# An antibody Fv against an Atopostipes tetraphosphatase

The target is the symmetrical bis(5'-nucleosyl)-tetraphosphatase of Atopostipes, or possibly one domain of it. Every structure here is a computed model, and every binding outcome is a prediction drawn from such models, not a measurement.

Target sequence: MINSEPVVYSGMYTSYTREQLIDLVKKKMSKKRFEHVLRVEKTAIQLAREYAADVEKASIAALLHDVAKEQSEAEMRDIVISENLNLDLLQFGSQIWHAPVGSILAEREYGISDDEILEAIKYHTIAAPEMSLIAQIIFVADYIEPGRTHEAAKEARKLASYSLRDAVRFEITQTIKYLVEKEERIYPSAIDAYNAWIERKMS

Starting Fv: VH: QVQLVQSGAEVKKPGASVKVSCKASGYTNTFYYTQWVRQAPGQGLEWMGEIFWWDGEPEYTENFKDRVTMTRDTSTSTVYMELSSLRSEDTAVYYCARQLPRRLKEPNRVVWGQGTLVTVSS VL: DIQMTQSPSSLSASVGDRVTITCGASENNDEGFNWYQQKPGKAPKLLIYGVDNLADGVPSRFSGSGSGTDFTLTISSLQPEDFATYYCQNSHNLMWTFGQGTKVEIK

In silico complex, binder last:
């Protein structure tokens, strides 16, 4: 009685079948990145089942979350400018561009119009002060998928098994700690997310 | 309703091994940890380690890592804890436990098995 | 590892008494701190999670308090069914750690 049945897409959020979407995503990235994406999808589906979230949305958002990851800096910069994303992004390294750019690509090139799917992609790297359940799931799944073997990932994985909210808060905290330790600049919205999530105590 | 049902009491001689089972019912997900805790007569609770159901990977405390093996059987929804090289001080009740996922505004919930008495005597 | 130290190891009290059990942690333990109740022959039962939140079905006479390294379980008016052993516990790190327990005996 293990709930491991394949996700069958309804057509409500995309006209592609899951298999078609996987084939499209595979063409956008290296083999290693694609294997990571599949592990994230599997993790996100399981978290969606655990926390009674929309499994189809979690699958779609996970498959699309890194579609911009291996685009050139020039291509991503052009999208930041042409799509009127927050230009403050350009003052920081390209490692924070792929999530918001990926959300634009998901809408433009994959026909995704569902706001929760698009937000989950947009926030999967930095988070946000407010995140839907799907956004929280993708944020955590990207951090804890089985290919992540460092100690913080192990700790987050254990938290996620019983408290998605605690896993989100832990991941945000660890990311800030890492950036401080490396003396890297911190995008301002990351601090906003941190402040919002450490102040939330929900019973 | 989630339940953890453990195998029955065992009597063993020093030097033998024991394998305690813990079967989940009313529970269909795979993203969880099963904890193992023992309690010697008149003593407190001692955590032995855990196993992650999804990949079957265990983590053990230093005190037990050389003698304990935790495994799972996906076909029967059962986790096993095997303790080898038994000594009289291993006489205890052995519990499995699992913390359940907490959704928005739900309380934390932990489910315990009924316990398995293992007696080690010559 | 977080080490948990309970006090007292045992106590006797009358029905209606206010009972207080304390637990010290070797390092900050606010988010991972819990209390368990165990009756003879039974598995432990979660009473309080996250320092001060009552678990489901736990009577309001039970309360938790504390912060940092010092925590308290209070039973405001002891009832006969509260005869049990109580454990503090840390559940958030990569391991579980229990205090040594406090046996409450009702006169």
């Amino acid at each position: 009685m293990i709930n491991s049945e394949p996700v069958v897409y309804s057509g409500m959020y995309t006209s592609y079948t899951r298999e078609q979407l996987i084939d499209l995503v595979k063409k956008k990235m290296s083999k290693k990145r694609f294997e990571h994406v599949l592990r994230v999808e599997k993790t996100a589906i399981q978290l969606a089942r655990e926390y009674a979230a929309d499994v189809e949305k979690a699958s779609i958002a996970a498959l699309l979350h890194d579609v911009a990851k291996e685009q050139s800096e020039a291509e991503m910069r052009d999208i930041v400018i042409s799509e009127n994303l927050n230009l403050d992004l350009l003052q920081f390294g390209s490692q924070i561009w792929h999530a918001p750019v990926g959300s634009i690509l998901a809408e433009r090139e994959y026909g995704i119009s569902d706001d929760e799917i698009l937000e989950a992609i947009k926030y999967h790297t930095i988070a946000a002060p407010e995140m839907s359940l799907i956004a929280q799931i993708i944020f955590v799944a990207d951090y804890i998928e089985p290919g992540r073997t460092h100690e913080a990932a192990k700790e987050a994985r254990k938290l996620a098994s019983y408290s998605l909210r605690d896993a989100v808060r832990f991941e945000i905290t660890q990311t800030i700690k890492y950036l401080v330790e490396k003396e890297e600049r911190i995008y301002p919205s990351a601090i906003d997310a941190y402040n919002a999530w450490i102040e939330r105590k929900m019973s | 309703q989630v339940q953890l049902v453990q195998s029955g009491a065992e009597v063993k001689k020093p030097g033998a091994s024991v394998k305690v089972s813990c079967k989940a019912s009313g529970y269909t997900n795979t993203f969880y940890y099963t904890q193992w805790v023992r309690q010697a007569p008149g003593q407190g609770l001692e955590w032995m380690g855990e196993i992650f159901w999804w990949d079957g990977e265990p983590e053990y405390t230093e005190n037990f890592k050389d003698r304990v093996t935790m495994t799972r059987d996906t076909s029967t929804s059962t986790v096993y804890m095997e303790l080898s090289s038994l000594r009289s001080e291993d006489t205890a009740v052995y519990y499995c436990a699992r913390q359940l996922p907490r959704r928005l505004k739900e309380p934390n919930r932990v489910v315990w098995g009924q316990g398995t008495l293992v007696t080690v005597s010559s | 590892d977080i080490q948990m130290t309970q006090s007292p190891s045992s106590l006797s009290a009358s029905v209606g008494d206010r009972v207080t059990i304390t637990c010290g942690a070797s390092e900050n333990n606010d988010e991972g701190f819990n209390w368990y109740q165990q009756k003879p022959g039974k598995a432990p039962k979660l009473l309080i999670y996250g320092v001060d939140n009552l678990a489901d079905g736990v009577p309001s006479r039970f309360s938790g308090s504390g912060s940092g390294t010092d925590f308290t379980l209070t039973i405001s008016s002891l009832q006969p069914e509260d005869f049990a052993t109580y454990y503090c516990q840390n559940s958030h790190n990569l391991m579980w750690t229990f205090g040594q327990g406090t046996k409450v005996e009702i006169k």

The Fv starts against a mostly helical surface. Heavy-chain Phe31 sits among target Thr43, Gln46, Leu47, Ile144, Arg157, Ala160 and Ser161. CDR-H2 meets target Arg157 and Lys158, CDR-H3 lies along target Tyr51 and Tyr162, and light-chain Leu94 rests on target Lys154 and Glu155.

Each round alters the baseline, the best design so far. Numbering runs sequentially along each chain.

## The heavy-chain loops

Q: In round 1, how would binding shift with heavy-chain Thr28Ile/Tyr33Trp?

A: It is predicted to weaken, so the baseline stays. Position 28 loses its backbone hydrogen bond to target Asn3. Trp33 keeps tyrosine's contact with target Lys158 but loses Ser161, perhaps because the larger ring fits less well. Either change could be responsible.

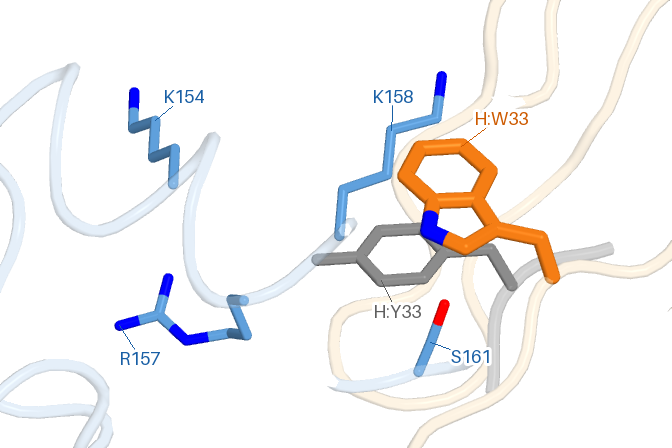
Heavy-chain Tyr33Trp near target Lys158 and Ser161, with the old side chain gray, the new one orange and target residues blue. These views use one predicted model apiece and draw its polar contacts as dashes; the text goes by what most predictions agree on, which may be fewer bonds.

Q: After heavy-chain Arg103Ile in round 2, how does the design compare with the baseline?

A: It is predicted to bind better and becomes the baseline. Arginine hydrogen-bonded to the backbone of target Glu50 and lay against Tyr51 and Ala52, whereas isoleucine only grazes Glu50 and Tyr51. Heavy-chain Trp54 gains contact with target Gln46. The contacts do not readily explain the gain, though a compact nonpolar residue may be easier to accommodate here.

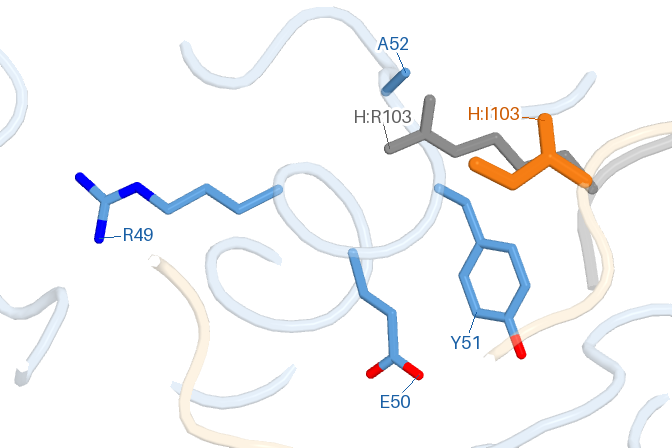
Heavy-chain Arg103Ile beside target Glu50, Tyr51 and Ala52.

Q: Would heavy-chain Tyr33Glu/Pro101Lys, in round 3, leave binding unaffected?

A: No, predicted binding drops sharply, and the pair is discarded. Tyr33 lay against target Lys158 and Ser161, and Pro101 against target Glu50 and Tyr51. The model cannot place the variant reliably, suggesting that complementary charges do not make up for the two rings.

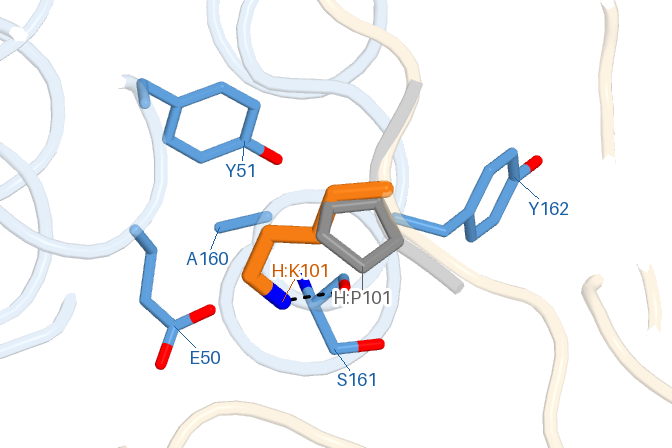
Heavy-chain Pro101Lys near target Glu50 and Tyr51.

Q: What does round 4, heavy-chain Glu59Asp/Pro101Trp, do to complex formation?

A: It is predicted to be strongly disfavoured, and the baseline stands. No dependable binding arrangement emerges. Glu59 only brushed target Lys154, so suspicion falls on losing Pro101, which may brace CDR-H3 against target Tyr51.

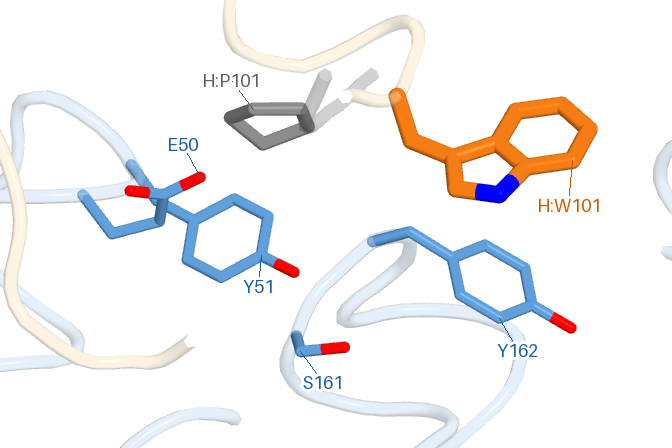
Heavy-chain Pro101Trp near target Glu50 and Tyr51.

## Across the contact face

Q: How would binding respond in round 5 to heavy-chain Phe31Arg with light-chain Glu31Leu?

A: It is predicted to weaken greatly, and neither change is kept. The model finds no convincing complex. The light-chain glutamate made only marginal contacts, so the likelier cause is a positive charge replacing the ring between target Leu47, Ile144 and Arg157.

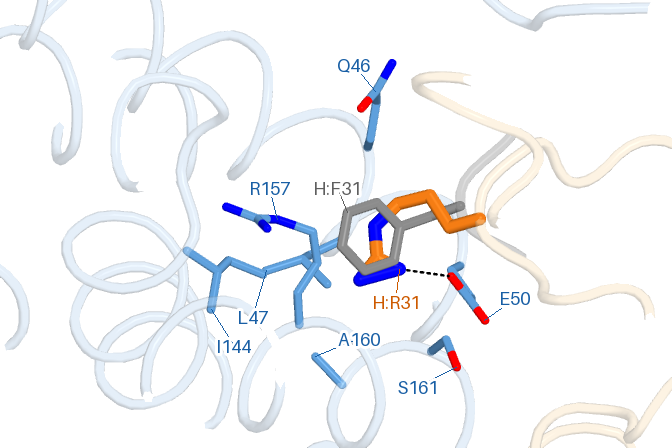
Heavy-chain Phe31Arg among target Leu47, Ile144 and Arg157.

Q: How does round 6, heavy-chain Tyr33Lys/Gln99Arg, compare with the baseline?

A: It is predicted to bind far worse and is dropped. Tyr33 touched target Lys158 and Ser161, and Gln99 touched target Tyr162. The variant's position is uncertain, but added positive charge near target Lys158 could be repelled.

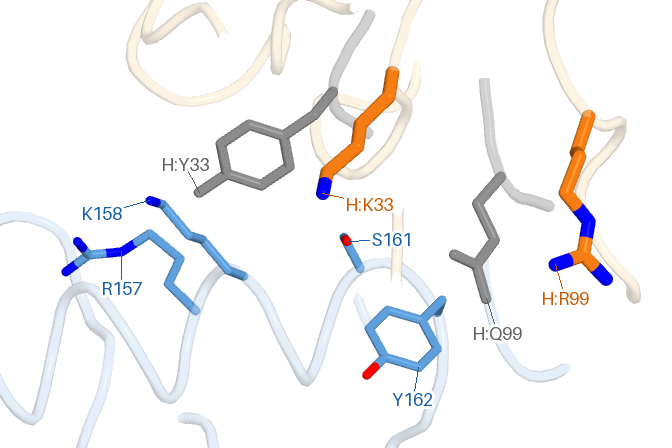
Heavy-chain Tyr33Lys/Gln99Arg near target Lys158, Ser161 and Tyr162.

Q: Is binding unaffected by heavy-chain Glu50Tyr/Ile103Trp in round 7?

A: No, it is expected to drop, so the baseline holds. Tyr50 trades a salt bridge with target Lys158 for a hydrogen bond and packing. Trp103 reaches target Tyr51, Ala52 and Leu133. The wider contact may not repay the lost charge pair.

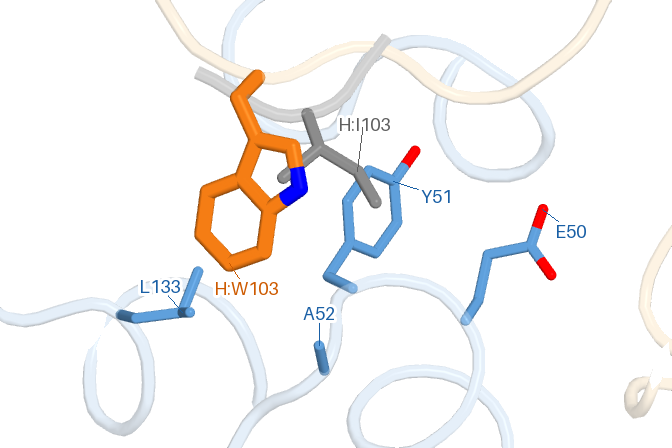
Heavy-chain Ile103Trp beside target Tyr51, Ala52 and Leu133.

Q: What is the forecast for heavy-chain Leu100Asn/Arg102Lys in round 8?

A: Complex formation is predicted to suffer badly, and the pair is set aside. Leu100 grazed target Tyr162, to which Arg102 made a backbone-to-backbone hydrogen bond. The model yields no trustworthy placement, and these contacts do not explain why. Leucine may support the loop's shape.

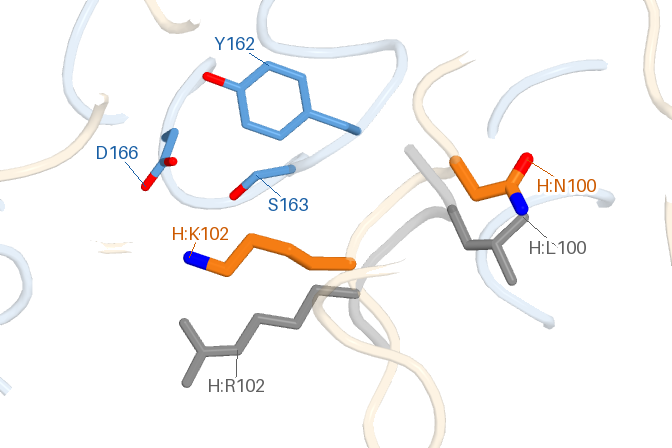
Heavy-chain Leu100Asn/Arg102Lys near target Tyr162, Ser163 and Asp166.

## The edges of the interface

Q: How would binding shift in round 9 with heavy-chain Thr30Gly/Leu104Gly?

A: It is expected to strengthen, and this design becomes the baseline. Position 30 loses a hydrogen bond to target Gln46 and most contact with Ile2. Position 104 has no lasting contact before or after. Heavy-chain Thr28 gains backbone hydrogen bonds to target Met1 and Asn3, while heavy-chain Phe31 and Trp54 lose some packing. Glycine may let the loops settle differently, but neither change is tested alone.

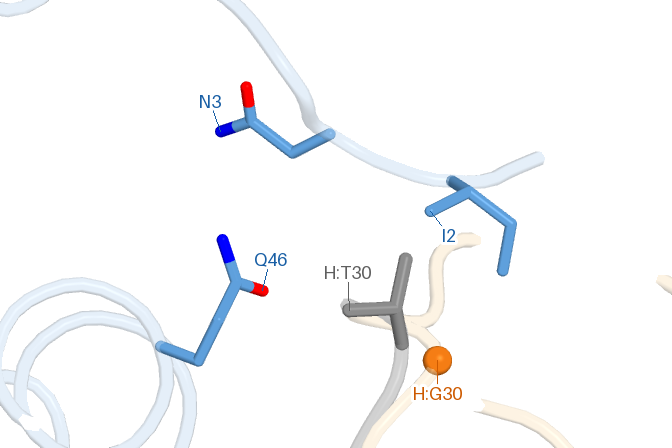
Heavy-chain Thr30Gly near target Ile2, Asn3 and Gln46.

Q: Following light-chain Asn93Ala/Leu94Tyr in round 10, how does the design compare?

A: It is predicted to bind worse and is not kept. Asn93 had no stable contact, and Leu94 lay against target Glu155 and Lys158. Both replacements hydrogen-bond through their backbones to Lys158, and Tyr94 also bonds to Glu155. These gains leave the decline unexplained, although light-chain Glu31 now approaches the like-charged target Asp166.

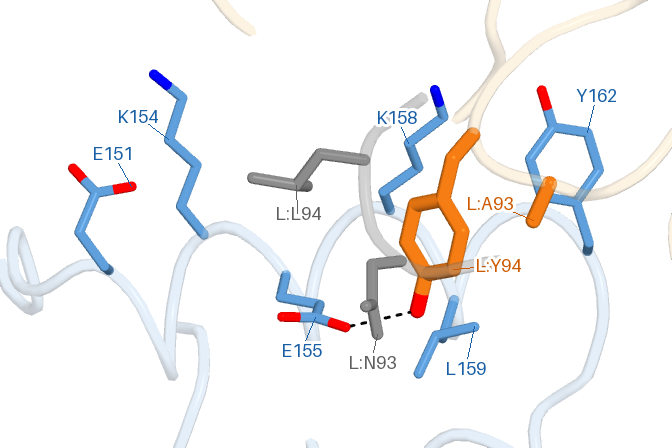
Light-chain Asn93Ala/Leu94Tyr near target Glu155, Lys158 and Tyr162.

Q: Would round 11, heavy-chain Asn29Gly/Arg102Met, leave binding as it is?

A: No, binding is predicted to rise, giving a new baseline. Asn29's hydrogen bond to target Glu50 goes, as do heavy-chain Thr28's bonds to the target's N-terminus, but the backbones of heavy-chain Gly30 and Phe31 now bond to that glutamate. Met102 keeps the backbone bond to target Tyr162, loses a hydrogen bond to Ser163 and removes a positive charge near Arg165. Both the reseated CDR-H1 and the reduced repulsion may help.

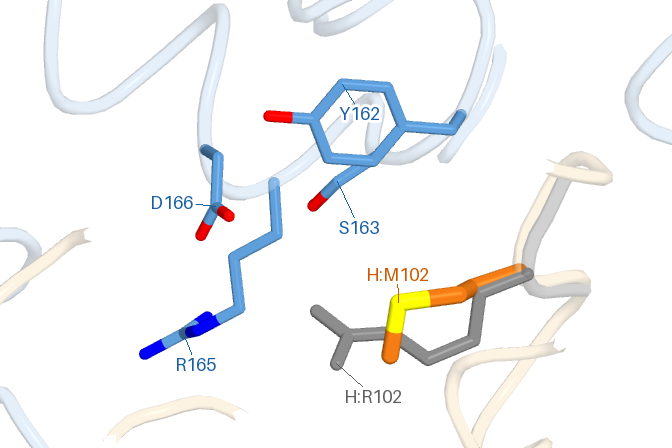
Heavy-chain Arg102Met near target Tyr162, Ser163 and Arg165.

## The aromatic positions and their neighbours

Q: What does heavy-chain Tyr33Phe do to complex formation in round 12?

A: It is predicted to make little difference, so tyrosine stays. Phenylalanine meets the same target residues, Lys158 and Ser161, suggesting that the hydroxyl is dispensable.

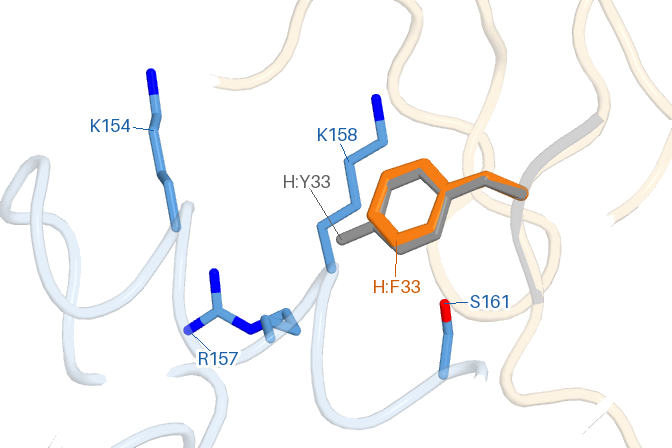
Heavy-chain Tyr33Phe beside target Lys158 and Ser161.

Q: How would binding move in round 13 with heavy-chain Phe31Ser and light-chain Asn93Lys?

A: It is expected to weaken greatly, and the baseline remains. Ser31 retains the backbone bond to target Glu50 but loses all of the ring's packing. Light-chain position 93 only skims target Glu155 either way, so the emptied pocket is the probable cause.

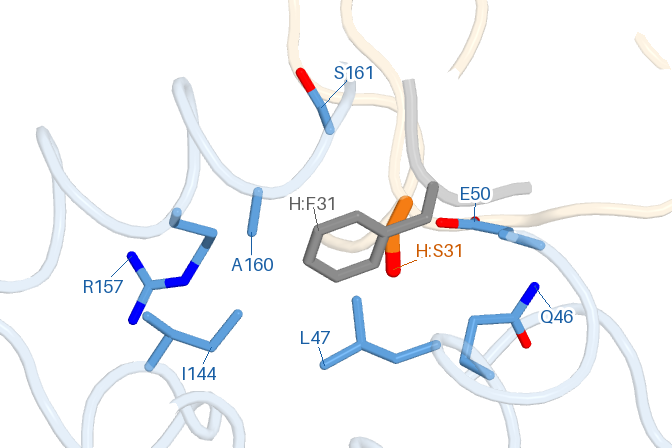
Heavy-chain Phe31Ser among target Leu47, Glu50, Ile144 and Arg157.

Q: How does heavy-chain Phe31Tyr/Trp53Met compare with the baseline in round 14?

A: It is predicted to bind comparably and is not adopted. Tyr31 fills much the same pocket, adding target Thr43 and losing Ala160. Met53 rests on target Ile2, as tryptophan did. Both sites appear to tolerate these substitutes.

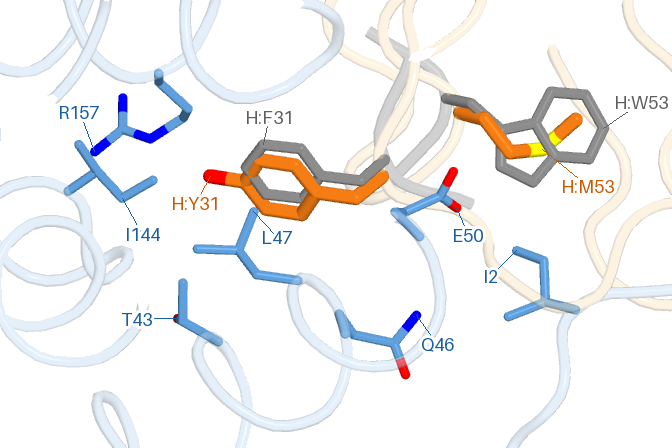
Heavy-chain Phe31Tyr/Trp53Met near target Ile2, Thr43, Leu47 and Ile144.

Q: Is binding unchanged in round 15 by heavy-chain Phe31Tyr with light-chain Leu94Asp?

A: No, it is expected to fall, and the pair is rejected. Tyr31 keeps its pocket contacts and was tolerated in round 14, which points to Asp94. Leucine lay against target Lys154 and Glu155, whereas aspartate touches Lys158 and brings negative charge close to Glu155.

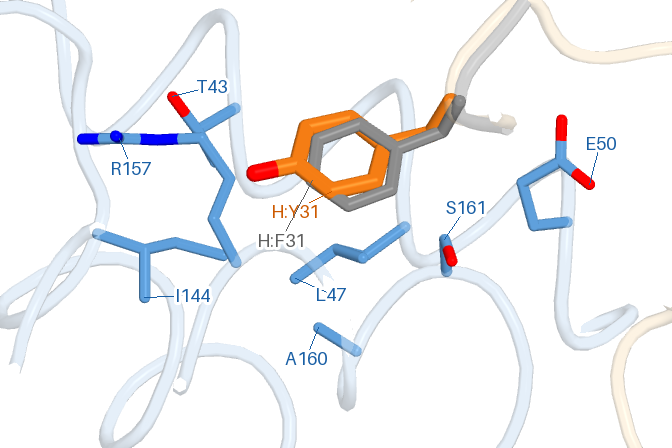
Heavy-chain Phe31Tyr among target Thr43, Leu47, Ile144 and Arg157.

Q: What is the outlook for heavy-chain Phe31Asp/Arg98Lys in round 16?

A: Complex formation is predicted to be heavily disfavoured, so the baseline holds. Asp31 leaves the pocket and only grazes target Met1, while position 98 loses a faint contact with target Glu50. Losing the buried ring again seems the main cost.

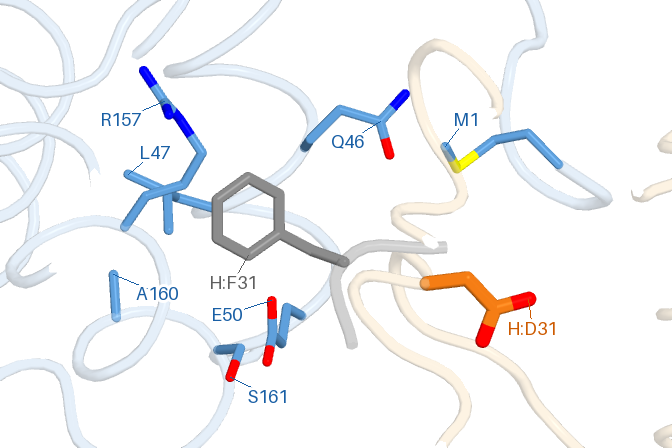
Heavy-chain Phe31Asp with target Met1, Leu47, Glu50 and Arg157.

Q: How would binding shift with heavy-chain Phe52Glu in round 17?

A: It is predicted to weaken greatly, and phenylalanine stays. The ring lay against target Arg157, which glutamate scarcely reaches despite its opposite charge. Heavy-chain Phe31 also loses packing on target Glu50. This arginine seems better served by a flat aromatic face.

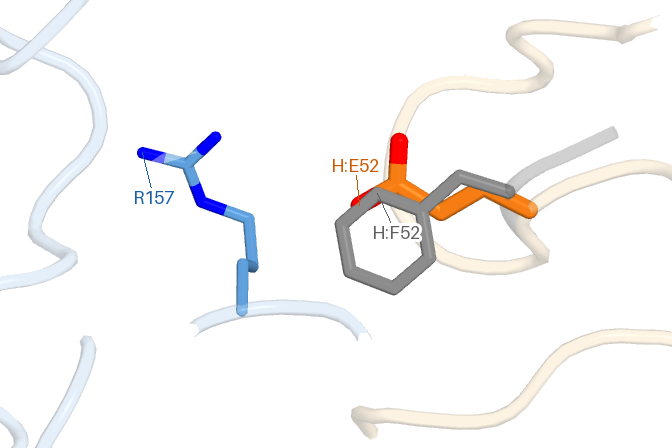
Heavy-chain Phe52Glu beside target Arg157.

## What the target asks of a binder

The best design comes from round 11 and carries heavy-chain Asn29Gly/Thr30Gly/Arg102Met/Arg103Ile/Leu104Gly. Its interface is modelled with confidence, and it is predicted to bind far better than the start.

Final Fv: VH: QVQLVQSGAEVKKPGASVKVSCKASGYTGGFYYTQWVRQAPGQGLEWMGEIFWWDGEPEYTENFKDRVTMTRDTSTSTVYMELSSLRSEDTAVYYCARQLPMIGKEPNRVVWGQGTLVTVSS VL: DIQMTQSPSSLSASVGDRVTITCGASENNDEGFNWYQQKPGKAPKLLIYGVDNLADGVPSRFSGSGSGTDFTLTISSLQPEDFATYYCQNSHNLMWTFGQGTKVEIK

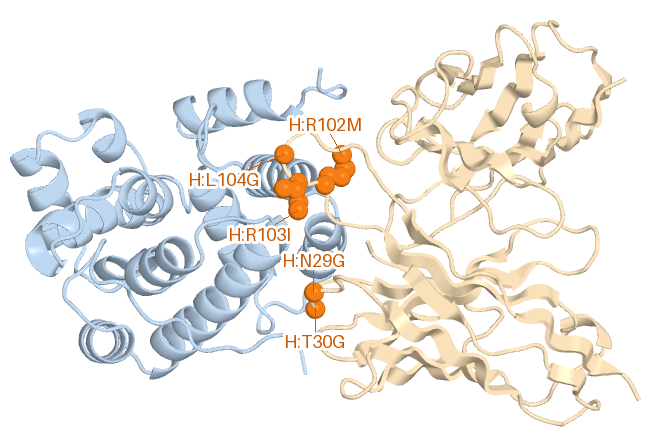
The final complex, with the target pale blue, the binder pale orange and side chains that differ from the start as orange spheres.

The predictions favour three heavy-chain aromatic anchors: Phe31, or possibly tyrosine, in the pocket around target Leu47 and Ile144; Tyr33 or Phe33 against target Lys158 and Ser161; and Phe52 against target Arg157. They also favour keeping heavy-chain Glu50 paired with target Lys158, heavy-chain Pro101 against target Tyr51, and light-chain Leu94 beside target Glu155, although these were only changed in pairs.

Around that core, the models prefer glycines at heavy-chain 29, 30 and 104, with CDR-H1's backbone bonding to target Glu50, and uncharged methionine and isoleucine at heavy-chain 102 and 103. They argue against putting charged or small polar residues in place of the anchor rings, placing like charges together, and assuming that more contacts will improve predicted binding.